Editing a minibinder against a Phenylobacterium methyltransferase

The target was a class I SAM-dependent methyltransferase from Phenylobacterium sp., possibly a single domain of it.

Target sequence: MSSVEETIAIARAAWREADALRLAASPLGAMGEWVRSGRAPPLAWFEAADFGTVRKAFNREWGFAIPCAEAVDALARLGPLLEVGAGSGYWSAILAAAGCDVIATDALAEGNIGYGFHAGRHFAVRQMTAVEAVRAFPHRAVLCSWPTPGEPWALGAARCAKNVFALVGEPKGGVTGSPGLYRYLATRFDLAHTVAIPQFPGSRDALSVYRRR

Starting binder: MSNEVVLKVRQNEDGSLTVDVESESDDEELKRLVRENAQDIYDLIKKAVELSDFLPDPPILNPPGPMVATFRKIDDPDYPYEVKLRKYTEEDDD

Backbone model:
């Protein structure tokens, strides 16, 4: 390894460590405790917190949407859950710790979680495509958190979901999912209710519970 | 002749965007949709720029109205981002 390559490697390690320290010192630093207990704070707690500066660190360790007590409770009431596109698995982890019957799946192998951006998994995640997963567990409510921008797999899951498709992300479009997903949901499902969740600056994330017509 | 609007984008030091219209569409309905939704398109692009380090080069975004946007980083020091807007079609239903 050249001296330049060594210097770049050291700098990258220092950046990752600094991100982890900033996240740990922030209000979102307690995410591991919430996952272990199944108890996230209520939405109101997040309204007083400043966590915009740790978005990138949160994305690397966990993912994109921030859970709160209200969203965990709403998902728990849907009965047995199937998460597709689980990524690091943190939504399923907090739900399981809260007592929910949840199966987590993702098409990506562990070494390619979130296209290599996530540090690892926080829950047992089965390697399955979204369509395979929904077909294998057809009686579970489908949970889809922050589907990959532009990719059609969430639409595939919605087409196979028999009753409930719970979306965590920007409803009716924006950055998450593919254009076909939102047109399909508008055509074939009713938006039964939404649950507000904490938002990084500029994000319009919510939990949207769709029920098939 | 042209069915898309092409934007070149940079983010300024204060976080705002500078947007240059590289080409306009010949489609009058698309031009109307872009004008009517200009603020929402701006906000969507700003969010995509802020998230660009964490997402694979996201090929498709979902602006309001029956539109589709592609967003990508390009090799241009003055305008690092390119956004192409077009109308939604049945092919986008996958």
């Amino acid at each position: 390894m050249s001296s330049v390559e060594e210097t770049i490697a050291i700098a990258r390690a220092a950046w990752r460590e600094a991100d982890a320290l900033r996240l740990a010192a922030s209000p979102l630093g307690a995410m591991g405790e919430w996952v272990r207990s199944g108890r996230a704070p209520p939405l109101a707690w997040f309204e007083a917190a400043d966590f915009g500066t740790v978005r990138k660190a949160f994305n690397r360790e966990w993912g994109f949407a921030i859970p709160c007590a209200e969203a965990v409770d709403a998902l728990a009431r849907l009965g047995p859950l199937l998460e597709v596109g689980a990524g690091s698995g943190y939504w399923s982890a907090i739900l399981a710790a809260a007592g929910c019957d949840v199966i987590a799946t993702d098409a990506l192998a562990e070494g390619n979680i979130g296209y290599g951006f996530h540090a690892g998994r926080h829950f047992a995640v089965r390697q399955m495509t979204a369509v395979e997963a929904v077909r294998a567990f057809p009686h579970r409510a489908v949970l889809c958190s922050w589907p990959t921008p532009g990719e059609p797999w969430a639409l595939g899951a919605a087409r196979c979901a028999k009753n409930v498709f719970a979306l965590v992300g920007e409803p009716k479009g924006g950055v998450t999912g593919s254009p076909g997903l939102y047109r399909y949901l508008a055509t074939r499902f009713d938006l039964a209710h939404t649950v507000a969740i904490p938002q990084f600056p500029g994000s319009r994330d919510a939990l949207s519970v769709y029920r098939r017509r | 002749m042209s069915n898309e609007v092409v934007l070149k984008v940079r983010q300024n030091e204060d976080g705002s965007l500078t947007v240059d219209v590289e080409s306009e569409s010949d489609d009058e309905e698309l031009k109307r949709l872009v004008r009517e939704n200009a603020q929402d398109i701006y906000d969507l692009i700003k969010k995509a720029v802020e998230l660009s380090d964490f997402l694979p080069d996201p090929p498709i975004l979902n602006p309001p109205g029956p539109m589709v946007a592609t967003f990508r980083k390009i090799d241009d020091p003055d305008y690092p981002y390119e956004v192409k807007l077009r109308k939604y079609t049945e092919e986008d239903d996958d």

Every structure and binding verdict here is a prediction drawn from a computed interface, not a measurement.

The first mutant put valine in place of the binder's Asp92 and asparagine in place of Asp93. In the parent, meaning the best design so far, Asp92 made a backbone hydrogen bond with target Gly180, while Asp93 hydrogen-bonded to target Arg159 and formed a salt bridge with target Arg183. The prediction was a worse binder. Neither new residue held a steady contact, suggesting that the acidic tail had helped tether the binder near these arginines.

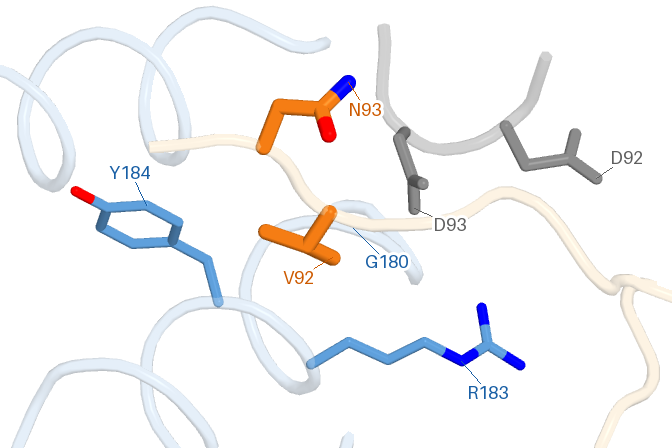
Valine and asparagine in place of Asp92 and Asp93, with the parent overlaid on the new pose, old side chains gray, new ones orange, and target Gly180, Arg183 and Tyr184 blue. Throughout, dashed lines are the polar contacts of just the one model drawn; the description keeps to bonds found in a majority of the models.

Next came tyrosine in place of Leu55, a loop residue resting on target Pro149, and lysine in place of Asp92, the partner of target Gly180. This mutant was predicted to underperform the parent. Tyr55 kept the proline contact and binder Leu44 reached target Val175, but Lys92 lost the backbone bond. Either edit could have been responsible.

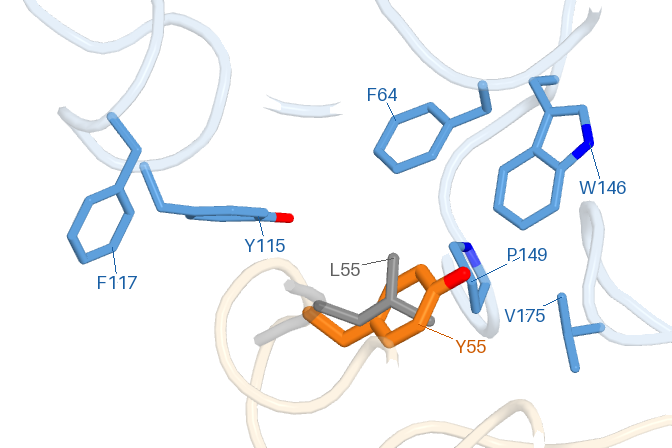
Tyrosine in place of Leu55, near target Trp146, Pro149 and Val175.

Glutamate then went in place of Phe54, which lay on the binder's first helix against target Lys56, Asn59, Arg60 and Phe64. The edit was modelled as affinity-reducing, and the mutant could not be placed reliably. An acid might seem suited to lysine and arginine, but their long carbon stems and the neighboring ring probably favored a broad nonpolar face.

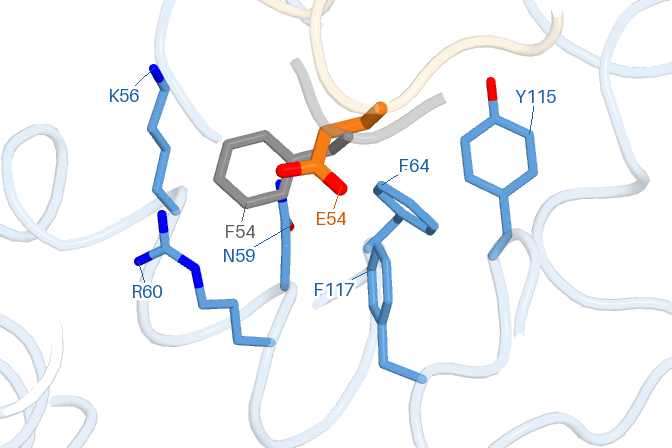
Glutamate in place of Phe54, near target Lys56, Asn59, Arg60 and Phe64.

Leucine in place of that same Phe54 was paired with isoleucine in place of Tyr88, a loop residue touching target Pro179 and Arg183. The computed result was a weaker binder, with an uncertain pose. Both edits traded a ring for a smaller aliphatic group, so hydrophobicity alone may not have sufficed at one or both sites.

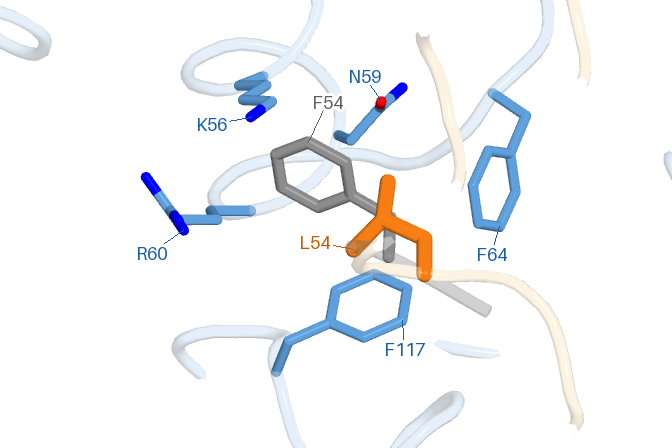
Leucine in place of Phe54, near target Lys56, Arg60 and Phe64.

Another mutant had arginine in place of Leu44, a helix residue against target Gly174, and isoleucine in place of Asp92, which bonded to target Gly180. Its predicted binding fell far below the parent's, and no dependable pose emerged. A long, charged side chain may have fitted poorly against the target's glycine-rich loop, though the tail edit could also have contributed.

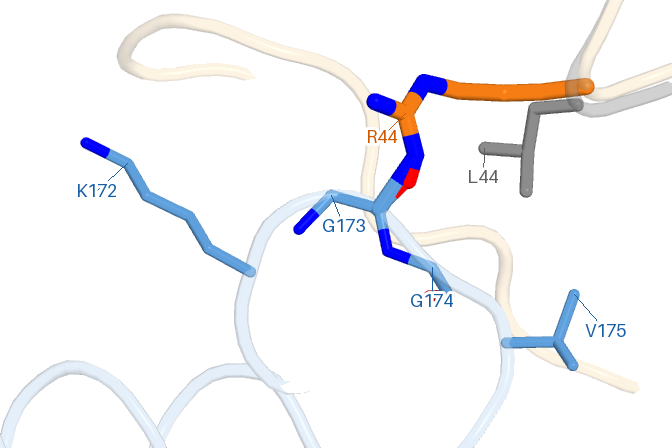
Arginine in place of Leu44, beside the target loop from Lys172 to Val175.

Glutamine in place of Leu44, again facing target Gly174, came with tryptophan in place of Asp94, the terminal residue that grazed target Pro152, Leu155 and Arg159. The pair was predicted to reduce affinity sharply. With no trustworthy pose, contacts could not explain why, although both mutants that made position 44 polar had fared very poorly.

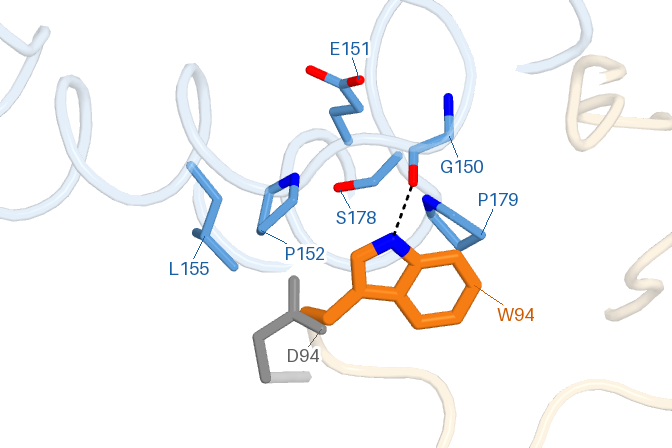
Tryptophan in place of Asp94, near target Pro152, Leu155 and Pro179.

The next edits were glutamate in place of Asp53, a helix residue salt-bridged to target Lys56, and aspartate in place of Pro66, a loop residue with no lasting contact. The prediction was a better binder, and it became the parent. Glu53 bridged to both Lys56 and Arg60 of the target, plausibly thanks to its extra reach. Asp66 paired with target Arg183, while binder Asp93 lost that pairing. Both edits offered acids to basic patches, and their contributions could not be separated.

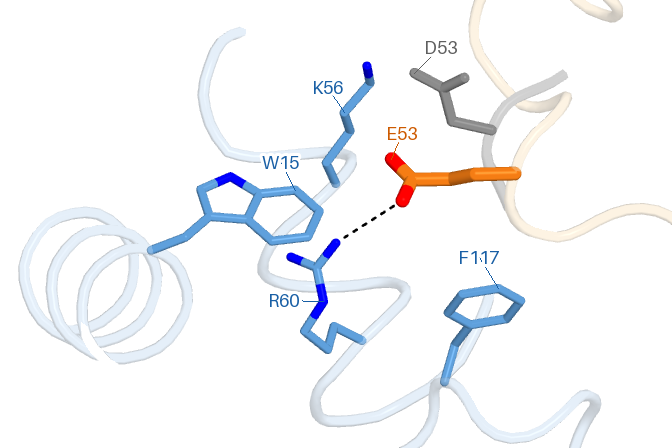
Glutamate in place of Asp53, near target Lys56 and Arg60.

Threonine in place of Ile60 followed, with glutamine in place of Asp94. Ile60, in a loop, touched target Gly150 and Pro179 and shared a backbone hydrogen bond with the glycine, while Asp94 only brushed target Pro152. This mutant was predicted to outbind the parent, and both edits were kept. Thr60 retained the backbone bond and the proline contact, and Gln94 stayed peripheral. Target Arg183 gained a hydrogen bond from binder Tyr88 and recovered its salt bridge with binder Asp93, so the benefit may have been indirect.

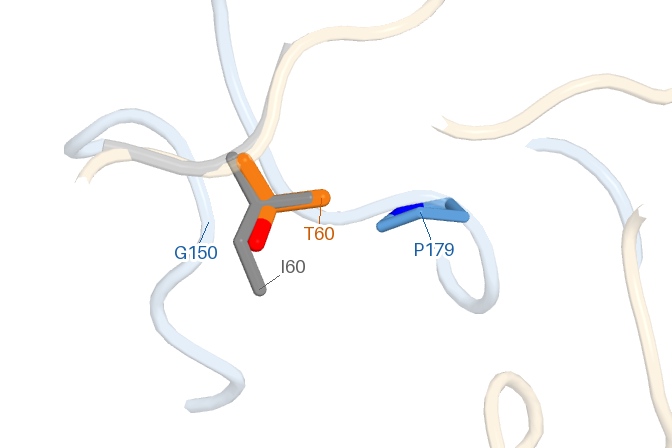
Threonine in place of Ile60, near target Gly150 and Pro179.

Aspartate then went in place of the new Thr60, beside target Gly150 and Pro179, and valine in place of Met67, a strand residue without a steady target partner. These edits were computed to lower affinity. Position 60 kept its contacts, Val67 made none, and binder Asn62 added one with target Pro179, leaving the loss unexplained. A charge beside a nonpolar proline ring was one possible cost.

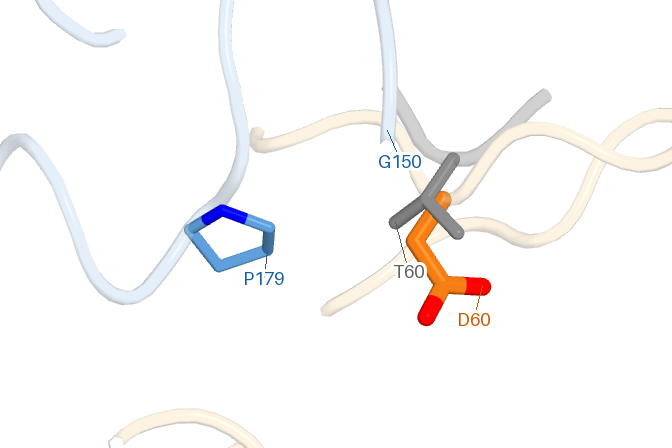
Aspartate in place of Thr60, near target Gly150 and Pro179.

On the first helix, asparagine went in place of Lys47, which had salt-bridged to target Glu170, leaned on target Val175 and hydrogen-bonded to the backbone of target Gly202. The modelled result was a stronger binder, which became the parent. Asn47 hydrogen-bonded to target Arg55 and Glu170 and nestled against target Val175, Gly202 and Ser203. Binder Leu51 also reached target Phe64, although binder Tyr88 lost its hydrogen bond to target Arg183. A neutral amide can both donate and accept hydrogen bonds, which likely suited this site of mixed charge.

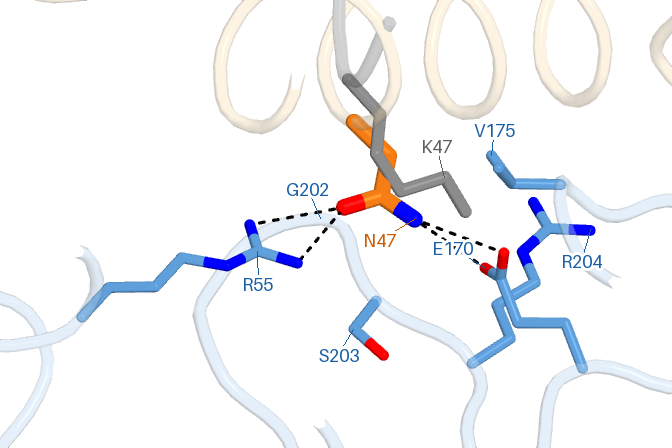
Asparagine in place of Lys47, among target Arg55, Glu170, Val175, Gly202 and Ser203.

The following mutant restored lysine in place of Asn47, the partner of target Arg55 and Glu170, and put aspartate in place of Glu50, which skimmed target Arg55 and Lys56. It was expected to bind less well than the parent. Lys47 regained its salt bridge to target Glu170 but sat near the like charge of target Arg204, which lost its bridge to binder Asp43. Binder Leu51 also slipped off target Phe64. Repulsion was a plausible cause, with the role of Asp50 unresolved.

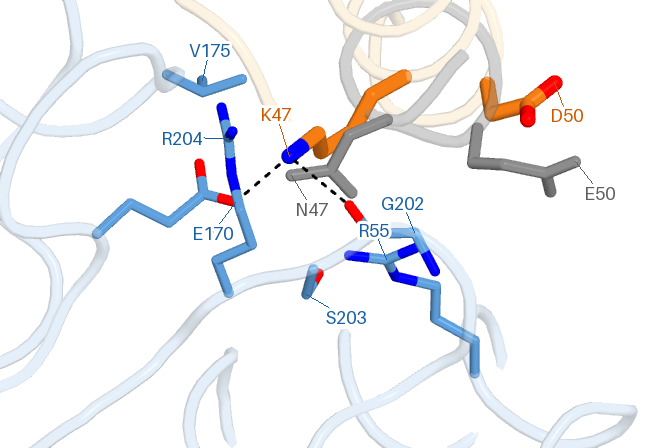
Lysine in place of Asn47 and aspartate in place of Glu50, with target Arg55, Glu170 and Arg204.

Tryptophan was tried in place of Leu61, a loop residue lying against target Val175. The edit was predicted to be strongly affinity-reducing. Trp61 still touched the valine, and new contacts appeared from binder Phe54 to target Phe117 and from binder Asp66 to target Lys172. However, binder Asn62 lost a hydrogen bond to the backbone of target Gly174, hinting that the bulky ring disturbed a close fit between the loops.

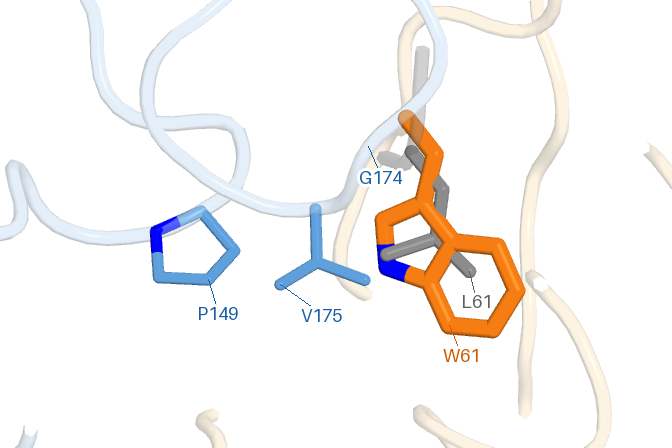
Tryptophan in place of Leu61, near target Pro149, Gly174 and Val175.

Next was aspartate in place of Asn62, a loop residue that hydrogen-bonded to the target backbone at Gly173, Gly174, Thr176 and Gly177 and touched target Tyr182. The prediction was a poorer binder. Asp62 formed salt bridges with target Lys172 and Arg183 and met target Pro179, but only the bond to Gly173 survived from the old network. Aspartate lacks the amide's hydrogen bond donor, and the new charge pairs apparently could not compensate.

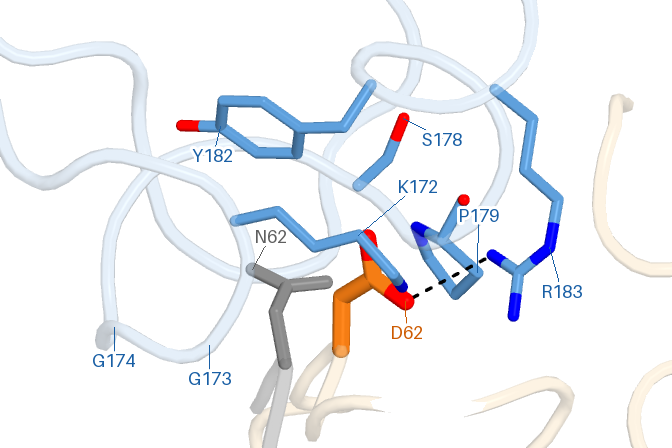
Aspartate in place of Asn62, near target Lys172, Gly173, Tyr182 and Arg183.

Lysine in place of Asn47 was then combined with aspartate in place of Glu53. Asn47 had bonded to target Arg55 and Glu170, while Glu53 lay along target Lys56 and bridged to target Arg60. This mutant trailed the parent by a wide margin in predicted binding. Lys47 paired with target Glu170 again, but Asp53 held no stable contact, and binder Asn62 lost its bond to target Gly177. The shorter acid probably fell short of the arginine, adding to the cost of the lysine.

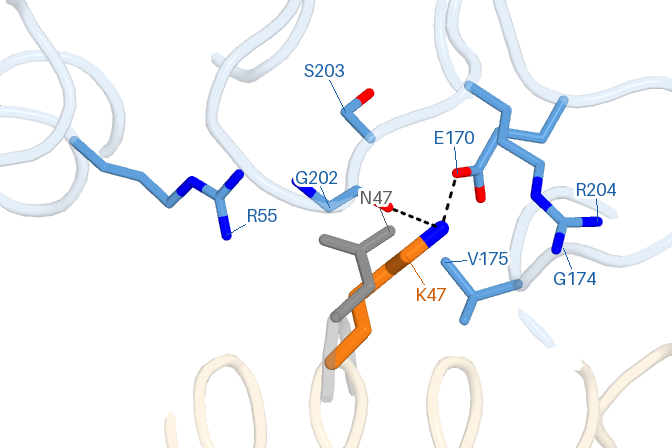
Lysine in place of Asn47, near target Arg55, Glu170, Val175 and Gly202.

Tyrosine in place of Gly65, a loop residue with no regular target contact, came with threonine in place of Asp92, the backbone partner of target Gly180. The pair was modelled as greatly reducing affinity. Neither new residue engaged the target, and the binder shifted, with Glu53 losing target Arg60 and Phe54 losing target Asn59 and Arg60. The loop may have needed glycine's flexibility, or the tail its aspartate.

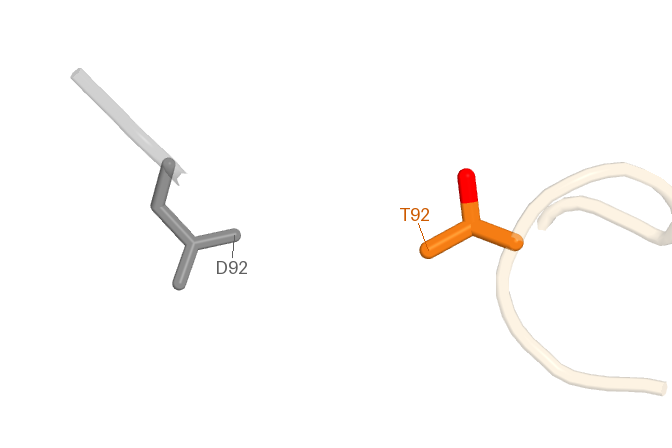
Threonine in place of Asp92, with the parent overlaid on the new pose and no target residue near enough to draw.

Asparagine went in place of Phe54, the ring against target Lys56, Asn59, Arg60 and Phe64, alongside glutamine in place of Pro56, a loop residue on target Thr148. The computed outcome was a worse binder. Both new residues only grazed the target. Binder Pro59 picked up target Pro149, but the salt bridge to target Arg60 and hydrogen bonds to target Gly150 and Gly177 vanished. Losing the ring, the rigid proline or both seemed to loosen this whole stretch.

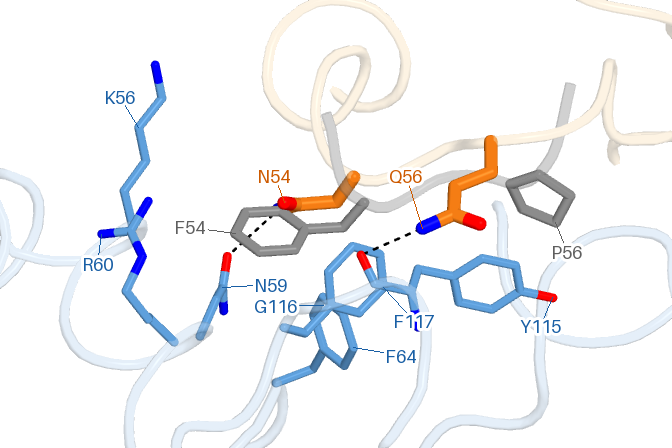
Asparagine in place of Phe54 and glutamine in place of Pro56, near target Asn59, Arg60, Phe64 and Tyr115.

The best design overall carried Asn47, Glu53, Thr60, Asp66 and Gln94. It had a confidently modelled interface and was predicted to bind far better than the starting binder.

Final binder: MSNEVVLKVRQNEDGSLTVDVESESDDEELKRLVRENAQDIYDLIKNAVELSEFLPDPPTLNPPGDMVATFRKIDDPDYPYEVKLRKYTEEDDQ

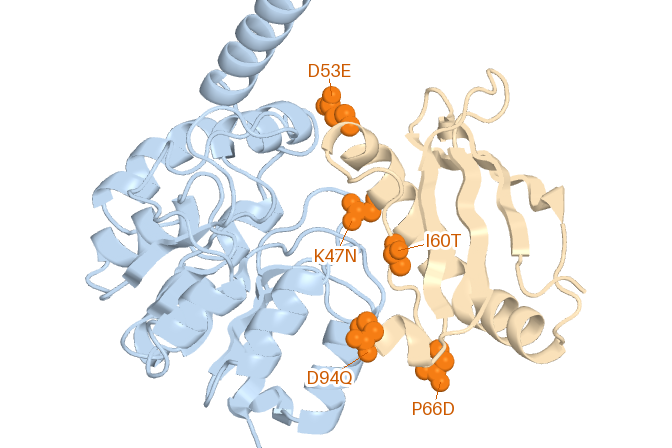
The whole final complex, with the target pale blue, the binder pale orange and side chains that differ from the start as orange spheres.

Along the binder's first helix, the predictions favored nonpolar packing from Leu44 and Leu51 (the latter never varied), an aromatic ring at 54, a neutral amide at 47, and an acid at 53 long enough to reach target Arg60. Binder Asp40 and Asp43 complemented target Arg204. In the following loop, the predictions favored leucine over a bulky ring at 61 and asparagine at 62 to bond with the target's glycine-rich backbone. Binder Tyr88, Asp92 and Asp93 held the patch around target Pro179, Gly180 and Arg183. Glu53, Thr60, Asp66 and Gln94 entered the binder through paired edits, so their individual worth remained uncertain, and Asp66 had no steady contact in the final model.

The predictions argued against removing the ring at 54, and against making 44 polar or replacing Asp92, though those two were only tested alongside other edits. They also discouraged trading a well-placed amide for a salt bridge: at both 47 and 62, asparagine was predicted to bind better than the charged alternative.